# Designing a minibinder for a Lachnospiraceae Hpt domain

The target is an Hpt domain-containing protein from Lachnospiraceae.

Target sequence: MTLQELYEKLGGNYEGILERFGKEERIQRFVLLFLKDDSYDLFLGEFEKQNISEAFRAIHTLKGVCMNLGFEALFAPVNEITEALRREDLQKGEEWKESLVSEYKRHIELIRKYERECHGC

Starting binder: QKTLEEQFEELQDKAWELLEEFKKRKKKNGLSDDDEEVSAFFSAFFRLMIALLEIIEALRKARKQ

The two are predicted to dock like this:
Amino acid sequence: MTLQELYEKLGGNYEGILERFGKEERIQRFVLLFLKDDSYDLFLGEFEKQNISEAFRAIHTLKGVCMNLGFEALFAPVNEITEALRREDLQKGEEWKESLVSEYKRHIELIRKYERECHGC
Amino acid sequence: QKTLEEQFEELQDKAWELLEEFKKRKKKNGLSDDDEEVSAFFSAFFRLMIALLEIIEALRKARKQ
Repeated sequence: MTLQELYEKLGGNYEGILERFGKEERIQRFVLLFLKDDSYDLFLGEFEKQNISEAFRAIHTLKGVCMNLGFEALFAPVNEITEALRREDLQKGEEWKESLVSEYKRHIELIRKYERECHGC
Repeated sequence: QKTLEEQFEELQDKAWELLEEFKKRKKKNGLSDDDEEVSAFFSAFFRLMIALLEIIEALRKARKQ
């Protein structure tokens, strides 16, 4: 699987990210390093504890990551939860939680598949 | 003479080299990615690289204005 094919499967903006990064190798490094990011796990943990301030910081970080990597499909539920928690609206955040979990799992599974098939990774 | 943008791009490239060196040392020492210090390093390094990317983007935007 190529990096472009990965982005197509993710529903991401490959052309925009390639223009921004200038080199496909740089995109690849950031995408693989995303597997090590802890903002998603931190969000889930703090959100389940109803720690709004800490959950907001975590999801806001994940939002920035999605924007920088062009993960548009994951950005959608991440952004909705960010705005819900900005208003301290836990009910609205809960409504988007399953969409976030589904998209994040899908992204991780596809990126791990890409990593297994990638030479020199 | 190198622009400031080019200097930060070189810093970014150097940071990627240091990440590869860290991975080699991790493997040599038998550490897993789940080790607390290793996990903290990767998390911090990822945030560093995102910050560098944003700095480079800001410099590109300023140059075009």

All structures and binding outcomes here are computed predictions, not measurements.

## Step 1: Tyrosine in place of Phe46

With tyrosine in place of the binder's Phe46, the modelled interface deteriorates. The phenylalanine, on helix 2, rests against the target's Leu33, Phe34, Asp37 and Val65. This mostly oily patch may have no room for a hydroxyl, though the tyrosine's position is too uncertain to tell.

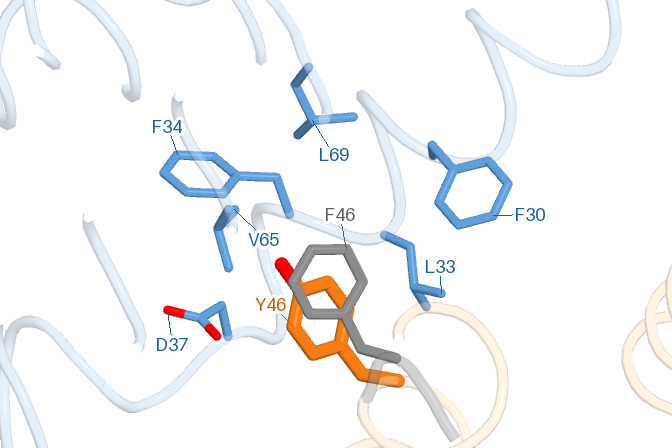
Tyrosine in place of Phe46 near the target's Leu33, Phe34, Asp37 and Val65, with the old side chain gray, the new one orange and target residues blue. These views use one predicted model apiece and draw its polar contacts as dashes; a bond that most other predictions lack is treated as absent in the text.

## Step 2: Arginine in place of Ser39

Arginine in place of Ser39, on helix 2, is predicted to boost binding. Neither side chain keeps steady contact with the target, so contacts don't explain the gain. This design becomes the reference, the one that later replacements are built on and compared with.

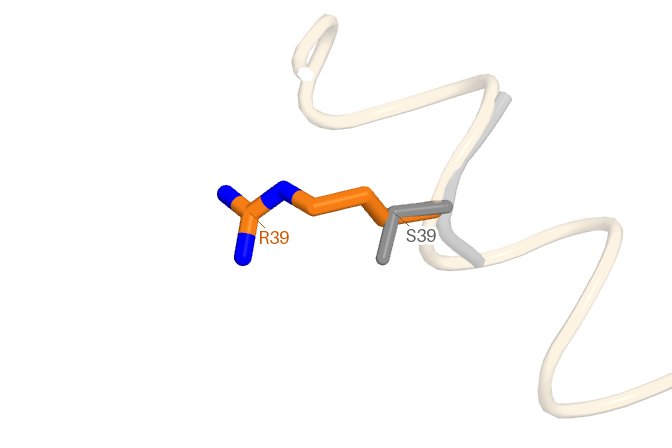
Arginine in place of Ser39, with no target residue close enough to show.

## Step 3: Alanine in place of Glu5, valine in place of Glu57

With alanine in place of Glu5 and valine in place of Glu57, predicted affinity rises. Position 5, on helix 1, makes no lasting target contact either way. On helix 2, position 57 trades a salt bridge with the target's Arg20 for nonpolar contact with the same residue.

Helix 1 also engages further: the binder's Glu9 and Asp13 form salt bridges with the target's Arg26, and its Gln12 meets the target's Phe30. Neither replacement can be credited alone, and both enter the reference.

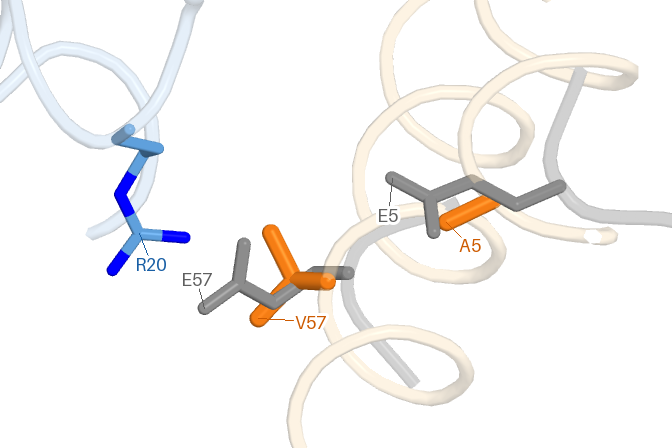
Valine in place of Glu57 and alanine in place of Glu5, shown with the target's Arg20.

## Step 4: Asparagine in place of Ser43, glutamate in place of Arg60

Putting asparagine in place of Ser43 and glutamate in place of Arg60 has a negative predicted effect. The serine hydrogen-bonds to the target's Asp38, which asparagine only leans against. The arginine donates a hydrogen bond to the backbone of the target's Arg20, something glutamate cannot do. The binder's Glu54 also loses packing against the target's Asn68. Either replacement could be responsible, even though glutamate removes a like charge near the target's Arg26.

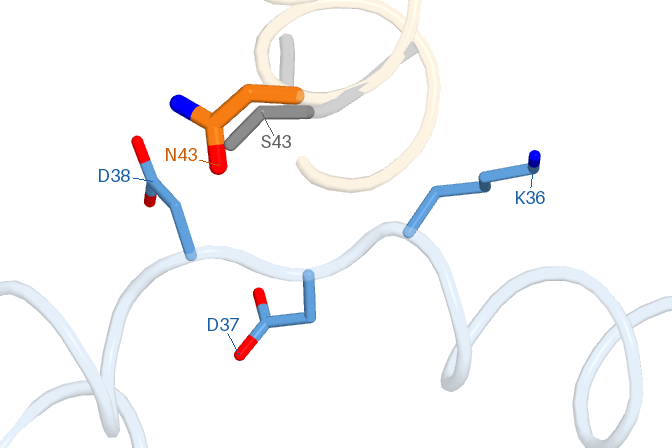
Asparagine in place of Ser43, beside the target's Lys36, Asp37 and Asp38.

## Step 5: Alanine in place of Ile50

The modelled interface deteriorates sharply with alanine in place of Ile50. From the middle of helix 2, isoleucine reaches the target's Phe30 and Asn68, which alanine's methyl group hardly grazes. The binder's Phe46, Arg47 and Glu54 lose contacts too, suggesting that this bulk helps seat the helix.

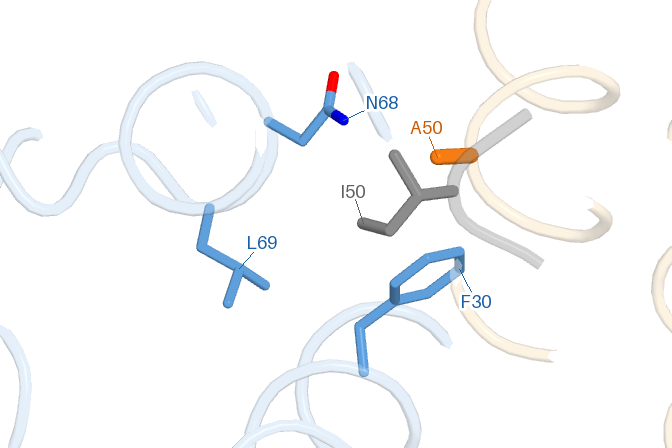
Alanine in place of Ile50, facing the target's Phe30, Asn68 and Leu69.

## Step 6: Glutamine in place of Ser43, phenylalanine in place of Met49

With glutamine in place of Ser43 and phenylalanine in place of Met49, the design is far less likely to bind, by the model. Glutamine gives up the hydrogen bond to the target's Asp38 for one to its Lys36 backbone, and lies against Asp37 and Asp38. Phenylalanine keeps methionine's contact with the target's Phe30 and adds Leu33.

Elsewhere, the binder's Asp13 and Leu19 gain contacts, but its Phe45 leaves the target's Leu33 and its Glu9 loses the salt bridge to Arg26. The larger side chains may shift the fit, though their effects cannot be separated.

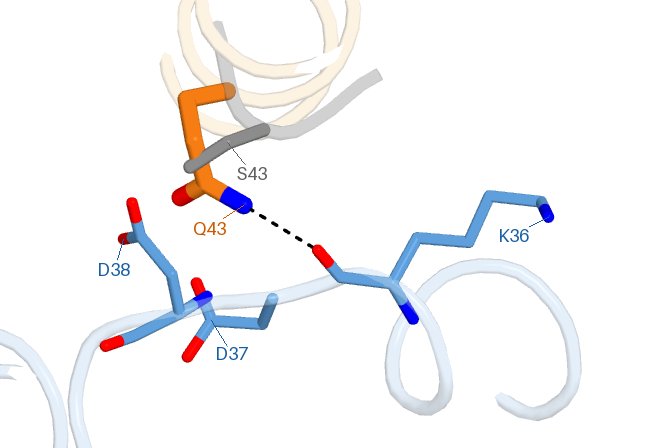
Glutamine in place of Ser43, beside the target's Lys36, Asp37 and Asp38.

## Step 7: Methionine in place of Gln12

Methionine in place of Gln12 leaves predicted affinity about level. Both touch the target's Phe30 from helix 1, and methionine also reaches its Arg26. The site seems to accept either a polar or an oily chain of this length. The reference keeps glutamine.

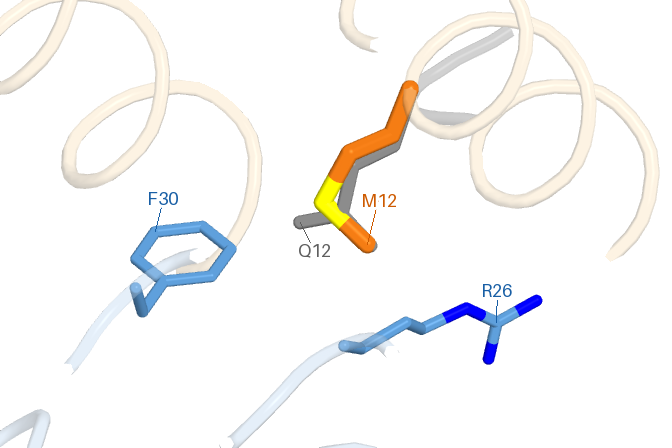
Methionine in place of Gln12, near the target's Arg26 and Phe30.

## Step 8: Proline in place of Glu54

Proline in place of Glu54 is predicted to diminish binding. Glutamate lies against the target's Asn68 and hydrogen-bonds to it, while proline scarcely reaches it. Lacking a backbone NH, proline may also distort helix 2. Contacts shift elsewhere, including the loss of the binder's Glu9 salt bridge.

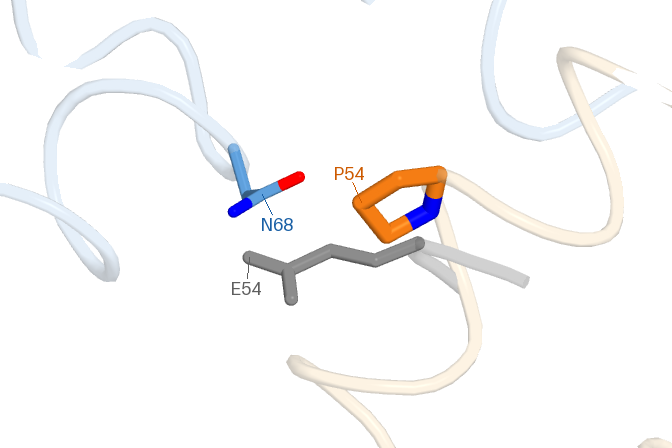
Proline in place of Glu54, opposite the target's Asn68.

## Step 9: Phenylalanine in place of Val57

Predicted affinity falls with phenylalanine in place of Val57. The ring keeps valine's contact with the target's Arg20 and adds Phe21. However, the binder's Asp13 loses its salt bridge to the target's Arg26, and its Ile50 parts from Asn68. The extra bulk may nudge the binder out of position.

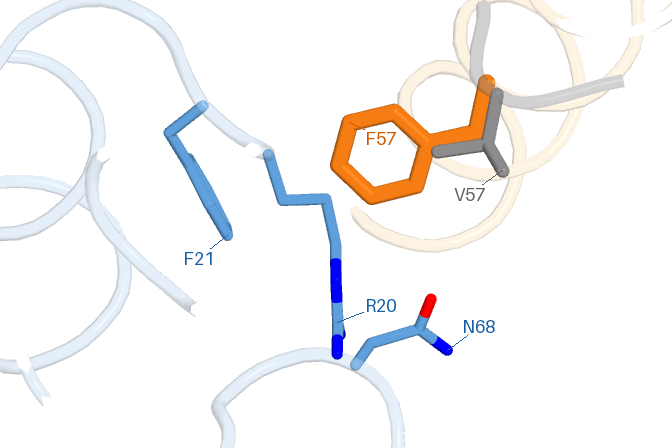
Phenylalanine in place of Val57, near the target's Arg20, Phe21 and Asn68.

## Step 10: Threonine in place of Arg47

The predicted effect of threonine in place of Arg47 is roughly neutral. Arginine forms salt bridges with the target's Asp37 and Asp38 and touches its Thr61, and threonine keeps none of this. These charge pairs seem dispensable, perhaps because water competes for them. The reference stays as it is.

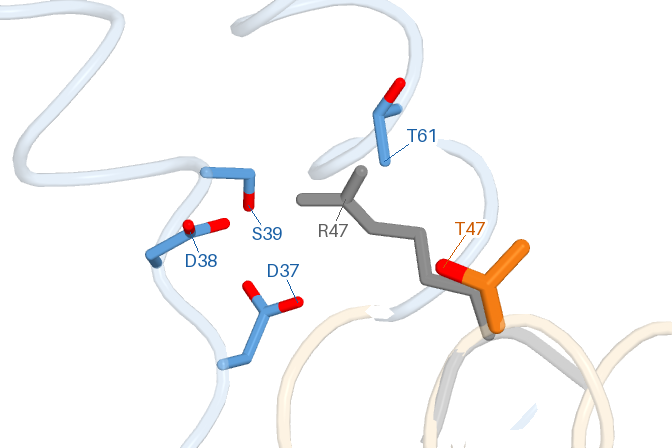
Threonine in place of Arg47, near the target's Asp37, Asp38 and Thr61.

## Step 11: Leucine in place of Asn29

With leucine in place of Asn29, predicted binding hardly changes. Neither side chain engages the target from this end of helix 1, so the added oiliness has no evident partner. Asparagine stays.

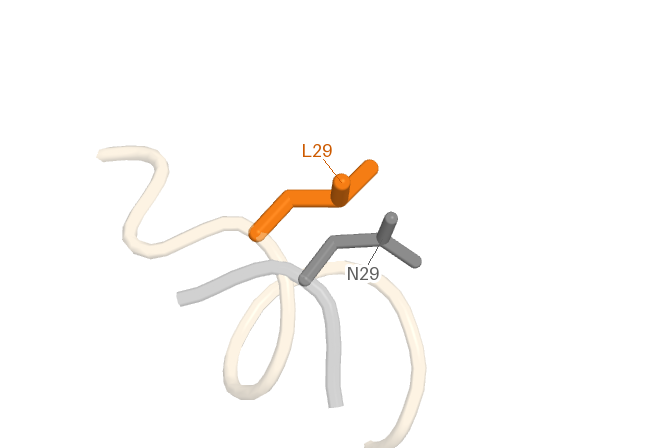
Leucine in place of Asn29, with no target residue near enough to draw.

## Step 12: Proline in place of Glu9

Proline in place of Glu9 makes predicted affinity fall steeply. Glutamate lies along the target's Arg26 and pairs with its charge, whereas proline only brushes it. Strain in helix 1 may add to the cost of the lost salt bridge.

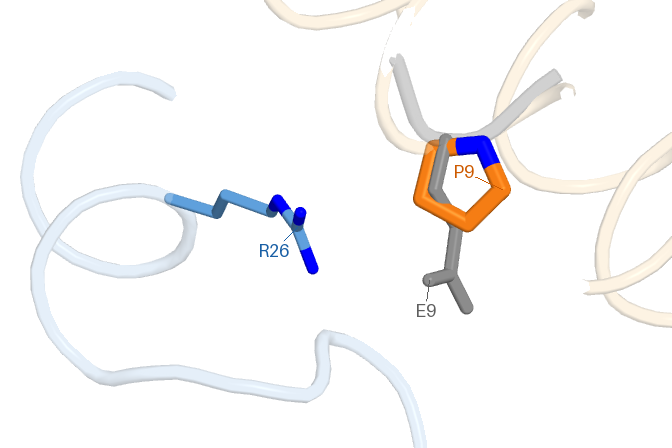
Proline in place of Glu9, opposite the target's Arg26.

## Step 13: Leucine in place of Glu9

With leucine in place of Glu9, the modelled interface deteriorates. Leucine suits a helix and still touches the target's Arg26, but cannot form the salt bridge. That suggests the charge itself matters, and that proline's larger penalty comes from also losing packing or disturbing the helix.

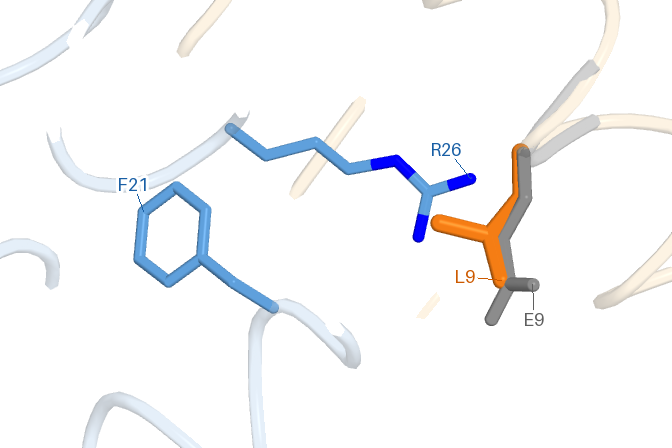
Leucine in place of Glu9, near the target's Phe21 and Arg26.

## Step 14: Arginine in place of Met49

Arginine in place of Met49 has a strongly negative predicted effect. It still touches the target's Phe30, but brings a charge to an oily patch, and the binder's Asp13 loses its salt bridge to the target's Arg26. Like phenylalanine earlier, it is also larger than methionine, so crowding may contribute.

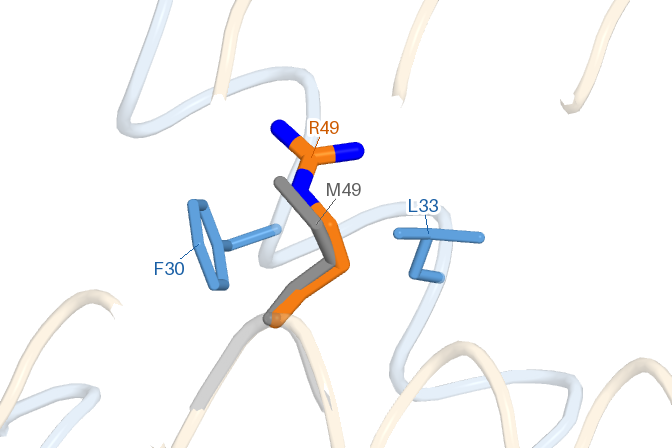
Arginine in place of Met49, facing the target's Phe30 and Leu33.

## Step 15: Phenylalanine in place of Trp16

With phenylalanine in place of Trp16, the modelled interface improves. The smaller ring keeps tryptophan's contacts with the target's Arg29, Phe30 and Leu33, and the binder's Leu19 now reaches Leu33 too. Helix 1 may be settling more snugly against the target. This design becomes the reference.

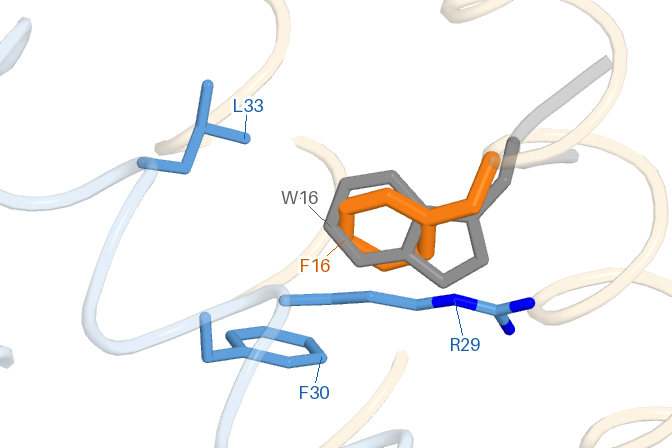
Phenylalanine in place of Trp16, against the target's Arg29, Phe30 and Leu33.

## Step 16: Lysine in place of Leu18, glutamate in place of Arg63

Lysine in place of Leu18, together with glutamate in place of Arg63, leaves predicted binding much the same. Neither position, on helix 1 and helix 2 respectively, holds a target contact before or after, which may be why the charge changes matter little. Neither is kept.

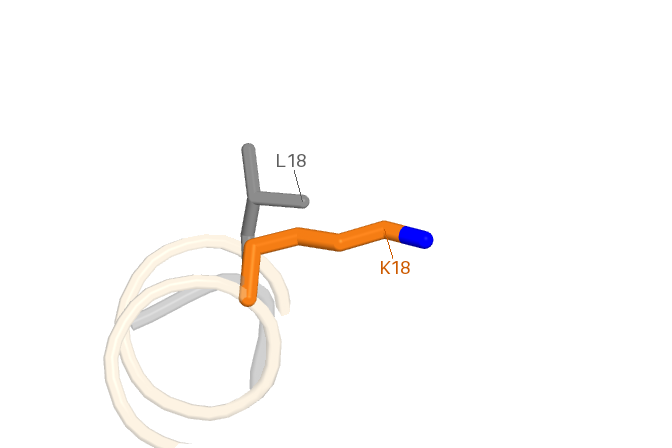
Lysine in place of Leu18, with no target residue close enough to appear.

## Step 17: Aspartate in place of Glu17, glycine in place of Ala51

With aspartate in place of Glu17 and glycine in place of Ala51, the design is about as likely to bind, by the model. Position 17 gains a salt bridge to the target's Arg29, and the binder's Asp13 adds polar links to the target's Lys23 and Arg29. Position 51 has no steady target contact either way. The new links may be worth little, or glycine may offset them by loosening helix 2. The reference is unchanged.

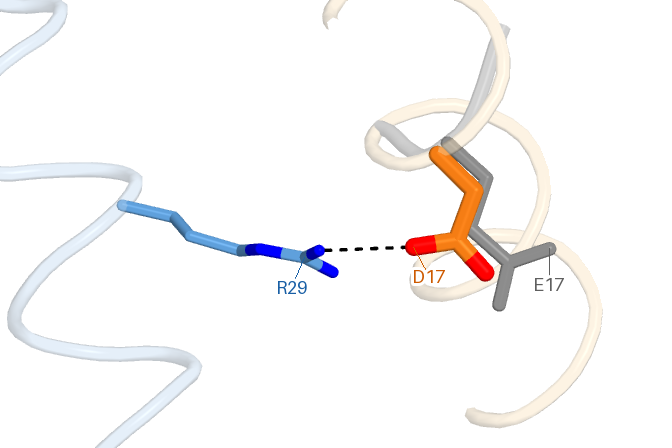
Aspartate in place of Glu17, beside the target's Arg29.

## Step 18: Phenylalanine in place of Glu9, histidine in place of Arg60

Phenylalanine in place of Glu9 and histidine in place of Arg60 are together predicted to diminish binding. Phenylalanine touches the target's Phe21 and Arg26 but forfeits the salt bridge, as leucine did. Histidine loses arginine's hydrogen bond to the target's Arg20 backbone, and the binder's Glu54 again loses packing against the target's Asn68. Either replacement, or both, could carry the cost.

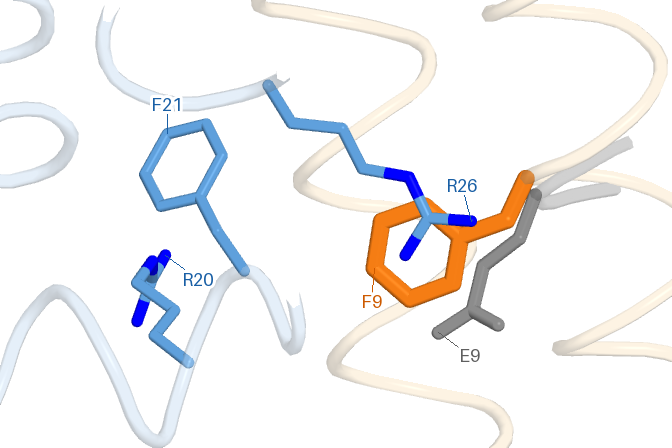
Phenylalanine in place of Glu9, near the target's Arg20, Phe21 and Arg26.

## The resulting design

The best design is the reference from step 15, which carries Ala5, Phe16, Arg39 and Val57. Its modelled interface is confident and much improved over the start.

Final binder: QKTLAEQFEELQDKAFELLEEFKKRKKKNGLSDDDEEVRAFFSAFFRLMIALLEIIVALRKARKQ

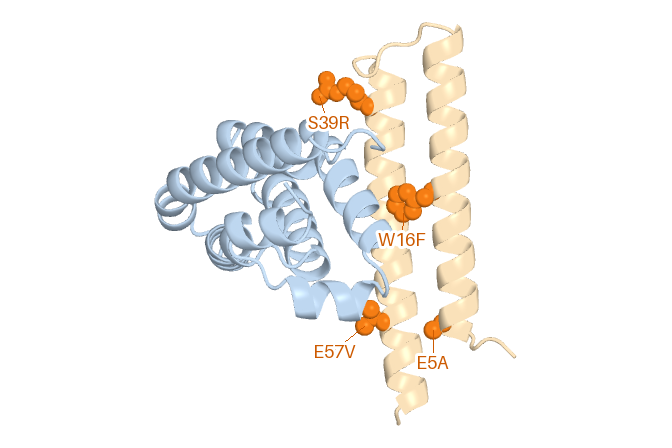
The whole final complex, with the target pale blue, the binder pale orange and side chains that differ from the start as orange spheres.

## What this target wants

The predictions favor a closely fitted nonpolar face over the target's Phe30, Leu33 and their neighbours. On the binder, that means phenylalanine at 16 and 46, methionine at 49 and isoleucine at 50. Phe45 and Leu53 also line this face but were never varied. Against the target's Arg20, position 57 does better with compact valine than with phenylalanine.

Around that core, the predictions favor glutamate at binder position 9 to pair with the target's Arg26, alongside Asp13, and glutamate at 54 to hydrogen-bond with the target's Asn68. The binder's Ser43 and Arg60 look worth keeping for their hydrogen bonds, though each was only replaced along with another residue. Arginine at 39 is favored for reasons the contacts don't reveal.

The model disfavors proline at 9 or 54, a hydroxyl on the ring at 46, arginine at 49 and shrinking 50 to alanine. More contacts alone do not ensure higher predicted affinity: the salt bridges from 47 appear expendable, and a smaller ring serves better at 16.